# Side-chain changes in a nanobody against a Rathayibacter DUF6966 protein

The target is a DUF6966 domain-containing protein from Rathayibacter.

Target sequence: MERTTTAVMAEIAAAIDEFRELAWVQDDRARSNAAIWLDQLFAEVTTRRDLRRAAAEALQLWGGMGSFSDVCCTHVDHAVERLRRALRAAQSWLLREG

Starting nanobody: EVQLVESGGGLVQPGGSLRLSCAASRFDISYFKMYWVRQAPGKGLEWVSEISSNGDSTKYPDSVKGRFTISRDNAKNTLYLQMNSLRPEDTAVYYCAAAANGFKLTEKILEKYRGQGTLVTVSS

Computed backbone of the complex, before any changes:
């Protein structure tokens, strides 16, 4: 399915919000730290090129080697899956401007 | 939900001192550079102080250098600002904020990751 940059950015923002809310409920400091980083990473994204770059950096969290010493995303739940899926949509060659 | 809560403001005479605190909850400030910013009545936000994640590097603008001291206690998840030799122009609401390494503090992040602030009034 072809998706616009605007639609993918909106889904990423929603996924980050859900990820942060679950981290809050669970008192998961590693995920809360990552959520603040993710917000900063996407704060000024407006173009497809910037979105792809930010998403590529964010996907490093699944490698266990991100900006933070804690491994935030090895325990998989619905919020982690939603976030990963949204970030992968930003990597699709079918992503269009707009 | 507020993750940073500022406190310690109040009314003080010129030349006086105050110590501000910023308590963090639900995240670990040891991974972040921390800032104090202030907003005087009718003015924009002004950067006041910056401290590195481990506390080894501090920075101040000329307007407060030598009078204000930023510090952090990562074990208590708390940031401080010691303000000495206060002047009427220091009157403002003071906010603390966090930025991940490699990023600048932006207005978007301040809107999301700051509390209500703490009011400092310096007046006779």
């Amino acid at each position: 399915m072809e998706r616009t940059t605007t639609a993918v950015m909106a889904e990423i923002a929603a996924a980050i919000d859900e990820f942060r809310e679950l981290a809050w409920v669970q008192d998961d400091r590693a995920r809360s730290n990552a959520a603040i980083w993710l917000d900063q990473l996407f704060a000024e994204v407006t173009t497809r090129r910037d979105l792809r770059r930010a998403a590529a950096e964010a996907l490093q969290l699944w490698g266990g080697m991100g900006s933070f010493s804690d491994v935030c995303c090895t325990h998989v739940d619905h919020a982690v899956e939603r976030l990963r899926r949204a970030l992968r949509a930003a990597q699709s060659w079918l992503l269009r401007e707009g | 939900e507020v993750q940073l809560v500022e406190s310690g403001g109040g009314l003080v005479q010129p030349g006086g001192s105050l110590r501000l605190s910023c308590a963090a909850s639900r995240f670990d400030i040891s991974y972040f550079k921390m800032y104090w910013v202030r907003q005087a009545p009718g003015k924009g936000l002004e950067w006041v102080s910056e401290i590195s994640s481990n506390g080894d590097s501090t920075k101040y603008p000329d307007s407060v250098k030598g009078r204000f001291t930023i510090s952090r206690d990562n074990a208590k998840n708390t940031l401080y600002l010691q303000m000495n030799s206060l002047r009427p122009e220091d009157t403002a609401v003071y906010y603390c904020a966090a930025a991940a390494n490699g990023f600048k503090l932006t207005e978007k992040i301040l809107e999301k990751y700051r509390g209500q602030g703490t009011l400092v009034t310096v007046s006779s």

Nothing here is measured; every structure and every outcome is a computed prediction.

## The periphery of the interface

The first mutant carries N54D/E107P, numbered sequentially along the chain rather than by an antibody scheme. The binder's N54 is in CDR2 and its E107 in CDR3, and neither keeps up a contact with the target. Versus the starting nanobody, N54D/E107P is predicted to bind better, so it becomes the parent sequence, the one on which further changes are made.

D54 and P107 do not engage the target either, so the contacts leave the gain unexplained. Proline restricts the backbone and might steady CDR3, but the two changes arrive together and neither can take the credit.

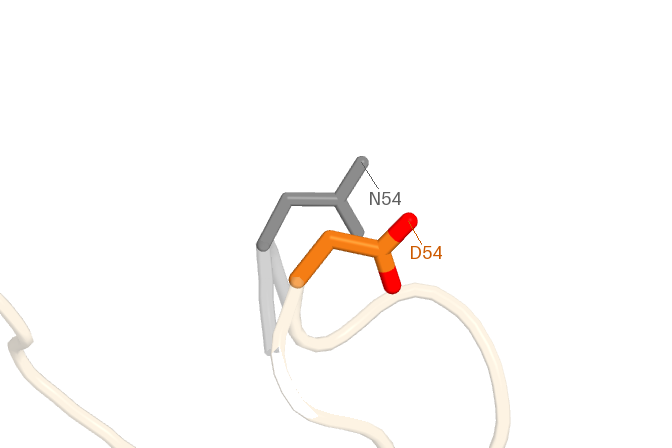
The binder's N54D change, with the old side chain in gray and the new one in orange; target residues, blue in close-ups, are too distant to be drawn here. The close-ups each come from a single predicted structure, whose polar contacts are dashed; the text follows the consensus of the predictions, so the two can differ.

## CDR3 and CDR1 along the target's N33 to L41 stretch

A100F/F103H alters two CDR3 positions. The binder's A100 rests against target W37 and hydrogen-bonds through its backbone to target Q40, while its F103 lies on target Q40 and L41. The resulting nanobody is modelled as a much looser binder than the parent sequence.

No reliable placement on the target emerges, so there are no new contacts to read. A phenyl ring may crowd the space that held a methyl group, and polar histidine may be a poor partner for the target's leucine. Either or both could be responsible.

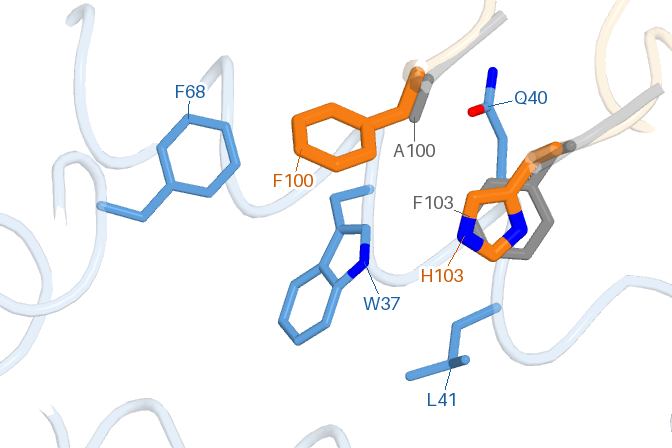
A100F/F103H in the binder, shown with target W37, Q40, L41 and F68.

In CDR1, F27L/D28G replaces a ring that sits on target I36 and an aspartate whose backbone hydrogen-bonds to target N33. The computed verdict on this pair, against the parent sequence, is a loss.

Where the mutant would sit is uncertain. Leucine offers less surface than phenylalanine, and glycine can still make a backbone hydrogen bond but leaves a loop more flexible. I cannot separate those possibilities here.

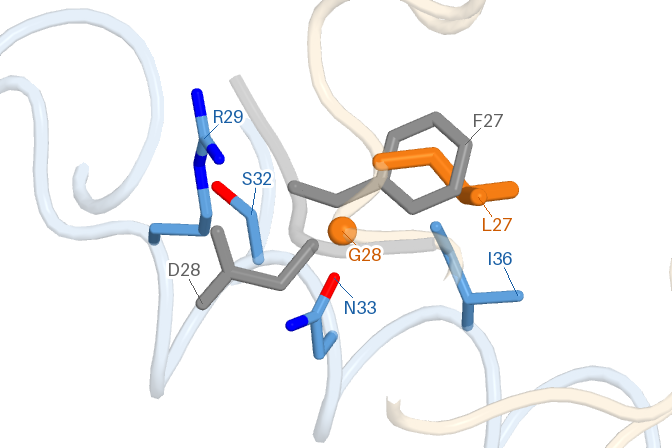
The binder's F27L/D28G changes beside target R29, S32, N33 and I36.

Back in CDR3 comes A98H/Y113L. The binder's A98 makes a backbone hydrogen bond to target Q40, and its Y113 spreads over target I36, D39 and Q40, hydrogen-bonding to that aspartate. Predicted binding strength for this mutant is far lower than for the parent sequence.

The complex is too uncertain to inspect. Leucine has neither tyrosine's flat ring nor its hydroxyl, and histidine needs much more room than alanine, so both changes are plausible culprits.

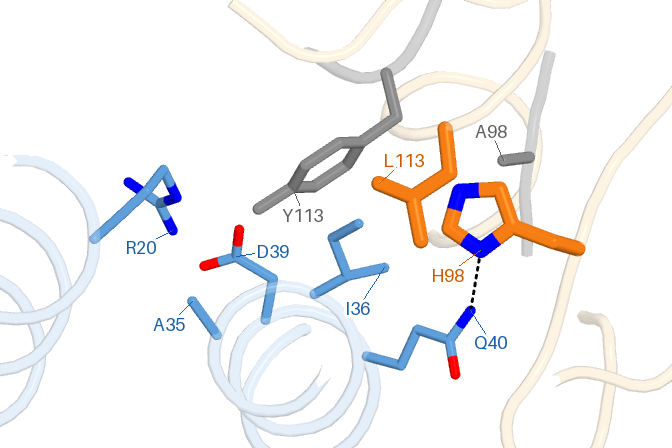
A98H/Y113L in the binder, with target R20, A35, I36, D39 and Q40.

I109S puts a small hydroxyl side chain in place of a CDR3 isoleucine that leans on target Q40. Compared with the parent sequence, I109S is expected to bind worse.

This mutant also lacks a dependable binding geometry. Glutamine has a polar tip, but its methylene groups offer a surface for hydrophobic packing, and serine is probably too short and too polar to cover them.

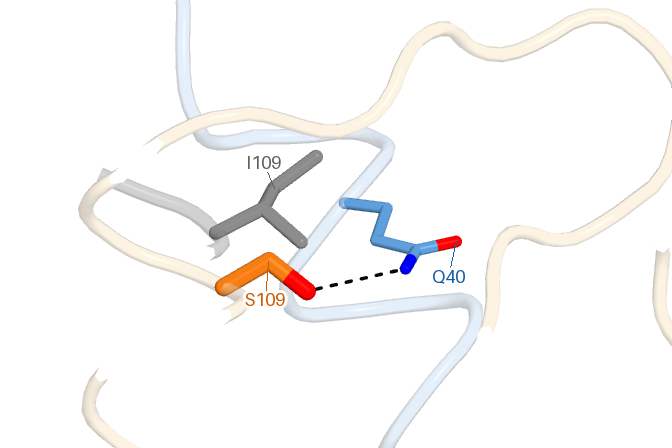
The binder's I109S change next to target Q40.

A99V adds two methyl groups to a CDR3 residue that only grazes target Q40. What results is a predicted tighter binder than the parent sequence, and V99 is carried forward with D54 and P107.

Valine makes little more of target Q40 than alanine does. The new contact is farther along the loop, where the binder's T106 now settles against target E44. My inference is that the branched side chain helps shape or support CDR3, improving the fit indirectly.

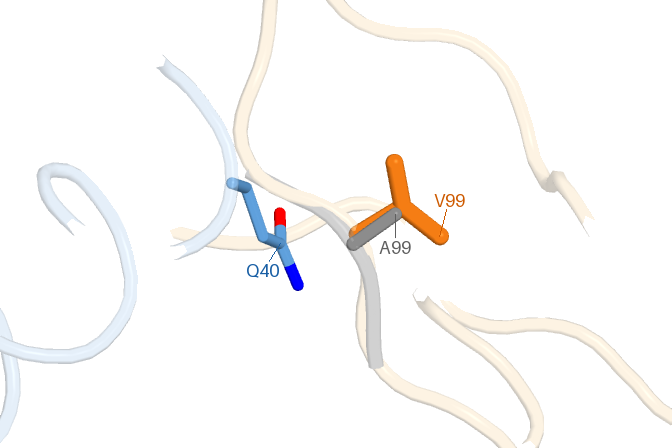
A99V in the binder, with target Q40 alongside.

## The charged contacts at target R29 and D39

D28F exchanges a CDR1 carboxylate for an aromatic ring. In the current parent sequence, D28 forms a salt bridge with target R29 and hydrogen-bonds to target N33 through both side chain and backbone. Set against that parent, D28F comes out as a predicted loss.

F28 lies against target R29 and keeps the backbone bond to target N33, but the salt bridge and side-chain hydrogen bond are gone. Elsewhere, the binder's V2 picks up target I36, while its T106 lets go of target E44. Packing against the arginine appears to be a poor substitute for pairing with its charge.

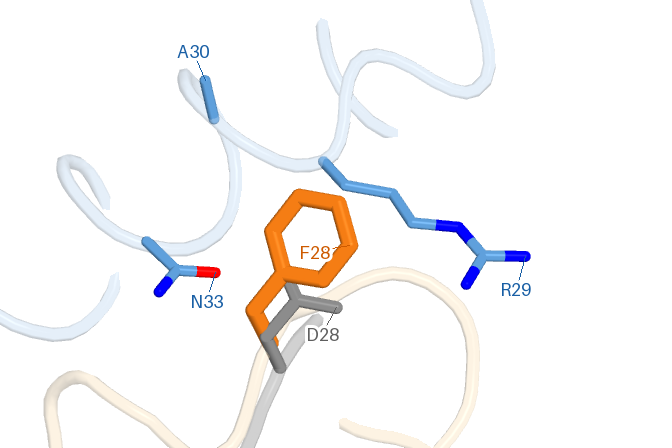
The binder's D28F change among target R29, A30 and N33.

K112W removes a CDR3 lysine that forms salt bridges with target D17 and D39 and rests on the latter, although it also sits near the like charge of target R20. Modelled affinity for K112W is much lower than for the parent sequence.

The tryptophan finds no lasting partner and the nanobody shifts on the target. The binder's D28 loses its salt bridge to target R29 and its side-chain bond to target N33, and its T106 loses a hydrogen bond to target E44. The lysine's attraction to the acidic residues seems to outweigh any repulsion and to help keep the whole interface in register.

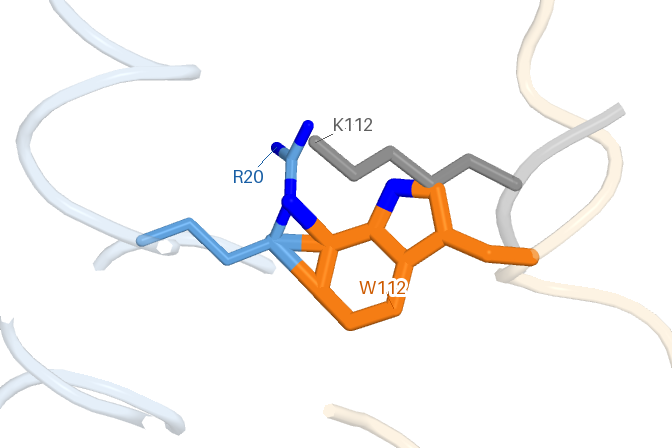
K112W near target R20, with the old binder laid onto the new pose.

## CDR3 beside target W37 and Q40

A100Y enlarges the binder alanine that touches target W37 and bonds through its backbone to target Q40. Relative to the parent sequence, A100Y is computed to bind worse.

Y100 retains both interactions and also reaches target F68, yet over in CDR1, D28 gives up its side-chain links to target R29 and N33. Making room for the ring may nudge the nanobody enough to spoil those polar contacts. That would fit the earlier mutant containing A100F, and it shows that extra local contact need not improve the whole interface.

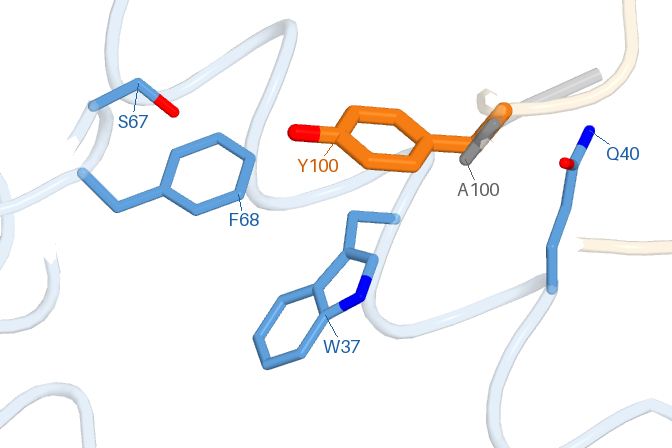
A100Y in the binder, surrounded by target W37, Q40, S67 and F68.

Next door, V99E introduces a charge where the binder's valine just brushes target Q40. This change yields a far looser predicted binder than the parent sequence.

No convincing complex forms, and so slight an original contact cannot explain so large an effect. With valine favored over alanine and glutamate strongly disfavored, I suspect that position 99 supports the loop from a partly enclosed spot that suits a compact hydrophobic group.

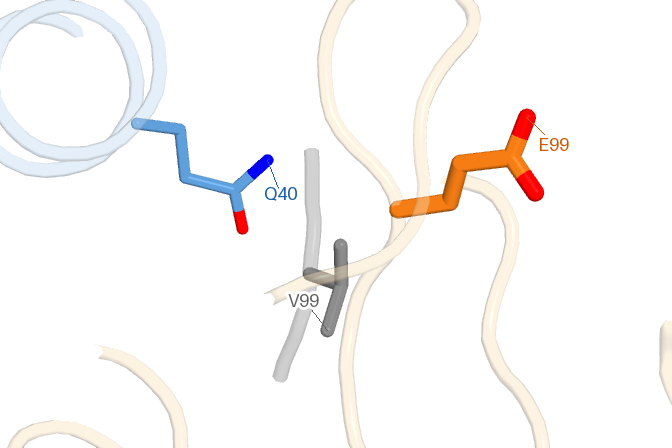
The binder's V99E change, drawn with target Q40.

## CDR1 against target R29, N33 and I36

F32S strips the ring from a CDR1 residue that covers target N33 and I36. The predicted verdict, with the parent sequence as reference, is a large loss.

S32 makes no persistent contact with the target. The binder's D28 also drops its side-chain hydrogen bond to target N33, and its T106 no longer packs against target E44. The phenyl ring probably both buries the target's isoleucine and helps seat CDR1 for its polar interactions.

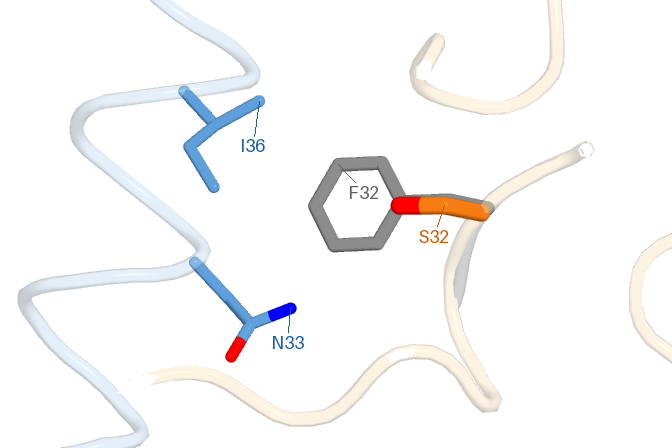
F32S in the binder, opposite target N33 and I36.

F27Q swaps the other CDR1 phenylalanine on target I36 for an amide. Binding strength for F27Q seems, by prediction, far below that of the parent sequence.

The mutant has no well-defined position on the target. The likely reason is that glutamine gives an isoleucine little hydrophobic surface to meet, and burying an amide without hydrogen-bond partners is costly.

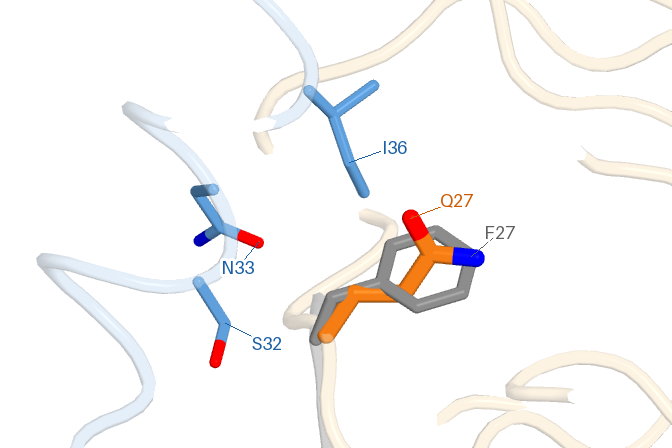
The binder's F27Q change with target S32, N33 and I36.

D28R/F32R places arginines where the binder's D28 pairs with target R29 and bonds to target N33, and where its F32 lies over target N33 and I36. Versus the parent sequence, the double mutant is predicted to bind far worse.

Its docking cannot be trusted, so I can only argue from chemistry. R28 would bring a positive charge up to the target's arginine, and R32 would put another over a hydrophobic side chain. Their shares of the loss are unknown.

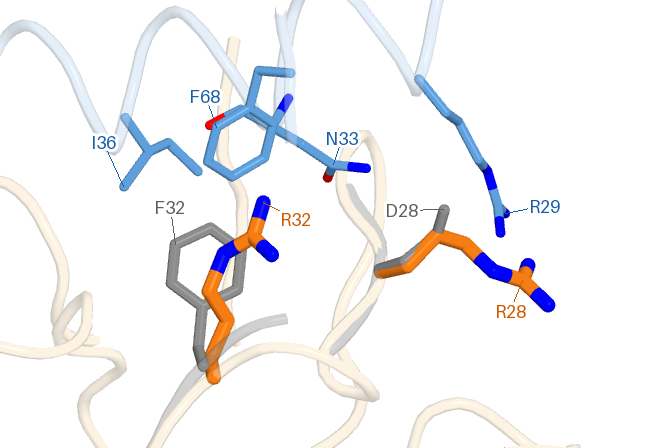
D28R/F32R with target R29, N33, I36 and F68, the mutant laid onto the earlier design's pose.

D28N keeps the shape of the binder's aspartate while removing the charge it presents to target R29, beside its hydrogen bonds to target N33. The resulting nanobody is expected to be a looser binder than the parent sequence.

N28 touches target R29, hydrogen-bonds to it and preserves the backbone bond to target N33. The salt bridge and the side-chain bond to that asparagine disappear, and the binder's Q3 comes off target W24. Because size hardly changes, this is the clearest suggestion that the negative charge itself matters.

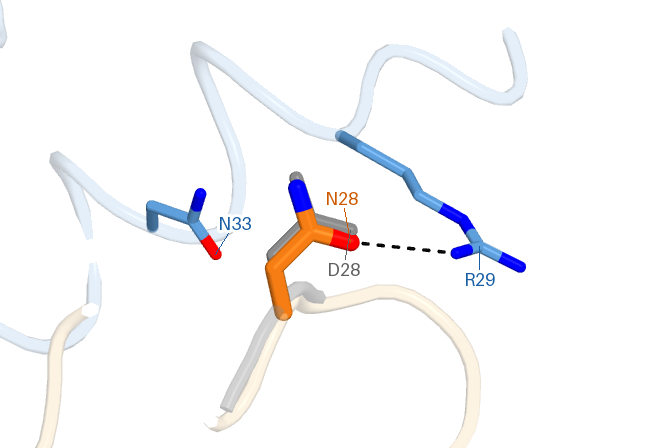
D28N in the binder, facing target R29 and N33.

D28S puts a shorter, neutral polar group in place of the same aspartate, the partner of target R29 and N33. Judged against the parent sequence, the computed result is a loss.

S28 is left with only the backbone hydrogen bond to target N33. That bond survives with phenylalanine, asparagine and serine alike, so aspartate's advantage presumably lies in its carboxylate.

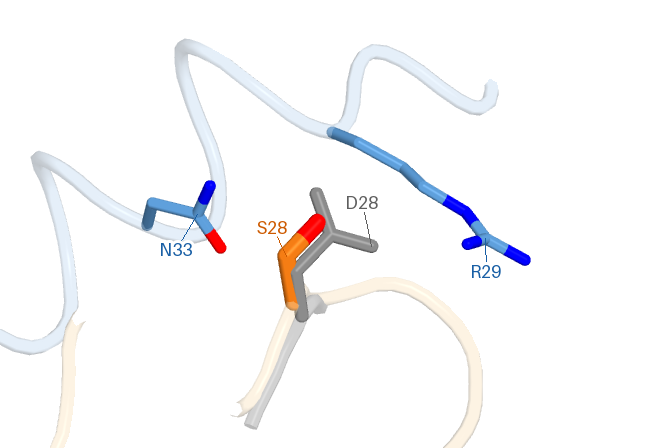
The binder's D28S change, shown with target R29 and N33.

F27I replaces the binder's ring on target I36 with a branched aliphatic side chain. Computed affinity for F27I is lower than for the parent sequence.

I27 still meets target I36, and the binder's V2 joins it there. However, the binder's Q3 leaves target W24, its R26 loses a backbone hydrogen bond to target S32, and its D28 loses the side-chain bond to target N33. Hydrophobicity alone appears insufficient, and the ring may hold the neighboring residues in place. This fits the larger drop with glutamine and the loss in the mutant containing F27L.

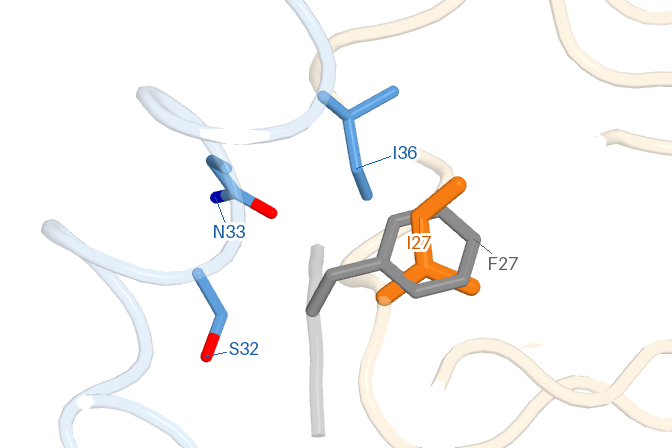
F27I in the binder, near target S32, N33 and I36.

## CDR3 over target Q40 and L41

I109H brings an imidazole to the position where the binder's isoleucine rests on target Q40. Against the parent sequence, I109H is modelled to bind worse.

H109 still contacts target Q40, but the backbone bond from the binder's A98 to that glutamine is lost. Target N33 also loses its side-chain bond with the binder's D28 and its contact with the binder's Y31. Taken with I109S, this suggests that the site prefers an aliphatic shape to a polar group, whether small or large.

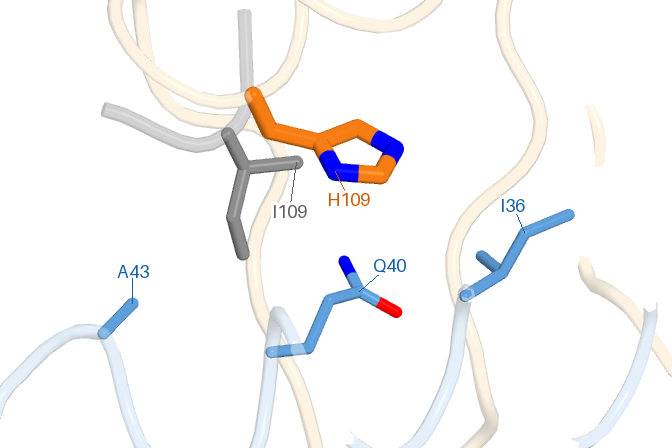
The binder's I109H change with target I36, Q40 and A43.

F103I trades an aromatic ring for a branched chain at a CDR3 position that, in the parent sequence, touches target W37, Q40 and L41. The mutant is predicted to be a tighter binder than the parent sequence, and the change is kept.

I103 stays on target Q40 and L41 but no longer reaches target W37, while the binder's I109 gains a contact with target A43. A smaller side chain that is still hydrophobic may let the loop settle more comfortably. The earlier F103H is compatible with that reading, though its pairing with A100F makes it weak evidence.

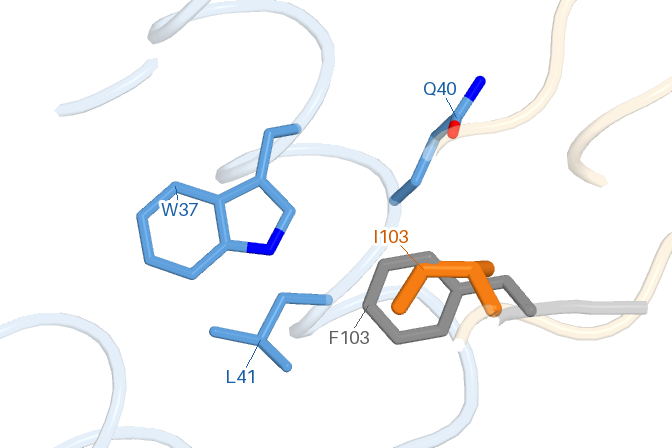
F103I in the binder, beside target W37, Q40 and L41.

## The interface as a whole

The best design overall carries N54D/A99V/F103I/E107P. It is predicted to bind far better than the starting nanobody, with moderate confidence in the modelled interface.

Final sequence: EVQLVESGGGLVQPGGSLRLSCAASRFDISYFKMYWVRQAPGKGLEWVSEISSDGDSTKYPDSVKGRFTISRDNAKNTLYLQMNSLRPEDTAVYYCAAVANGIKLTPKILEKYRGQGTLVTVSS

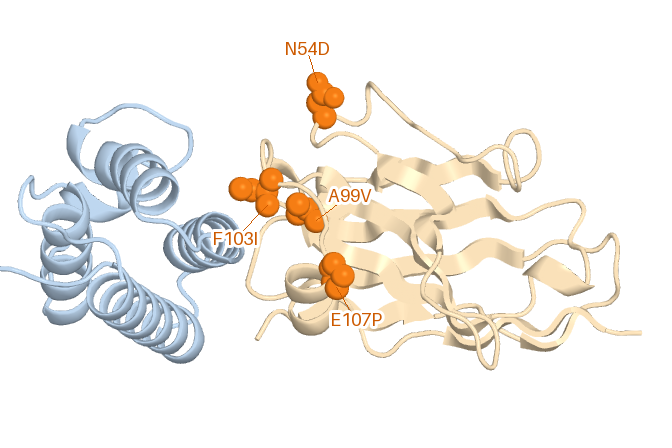
The whole final complex, with the target in pale blue, the binder in pale orange and the side chains that differ from the start as orange spheres.

The predictions favor a binder that covers the target's helical surface from N33 to L41 with hydrophobic side chains and pairs with the charges around it. In CDR1, that means phenylalanines at 27 and 32 over target I36, and aspartate at 28 for target R29 and N33. In CDR3, they favor lysine at 112 opposite target D39, and isoleucines at 103 and 109 around target Q40, L41 and A43.

They also prefer compact residues early in CDR3, with valine at 99 and alanine at 100, whose backbone bonds to target Q40. The binder's A98, which makes a similar bond, and its Y113, which hydrogen-bonds to target R20 and D39 in the final model, look worth keeping, although they are only ever changed together. The binder's D54 and P107 are likewise supported only as a pair.

The changes to avoid, on these predictions, are neutralizing the binder's charges at 28 or 112, removing the rings at 27 or 32, placing a charge like glutamate at 99 or a polar group at 109, and putting a bulky aromatic at 100.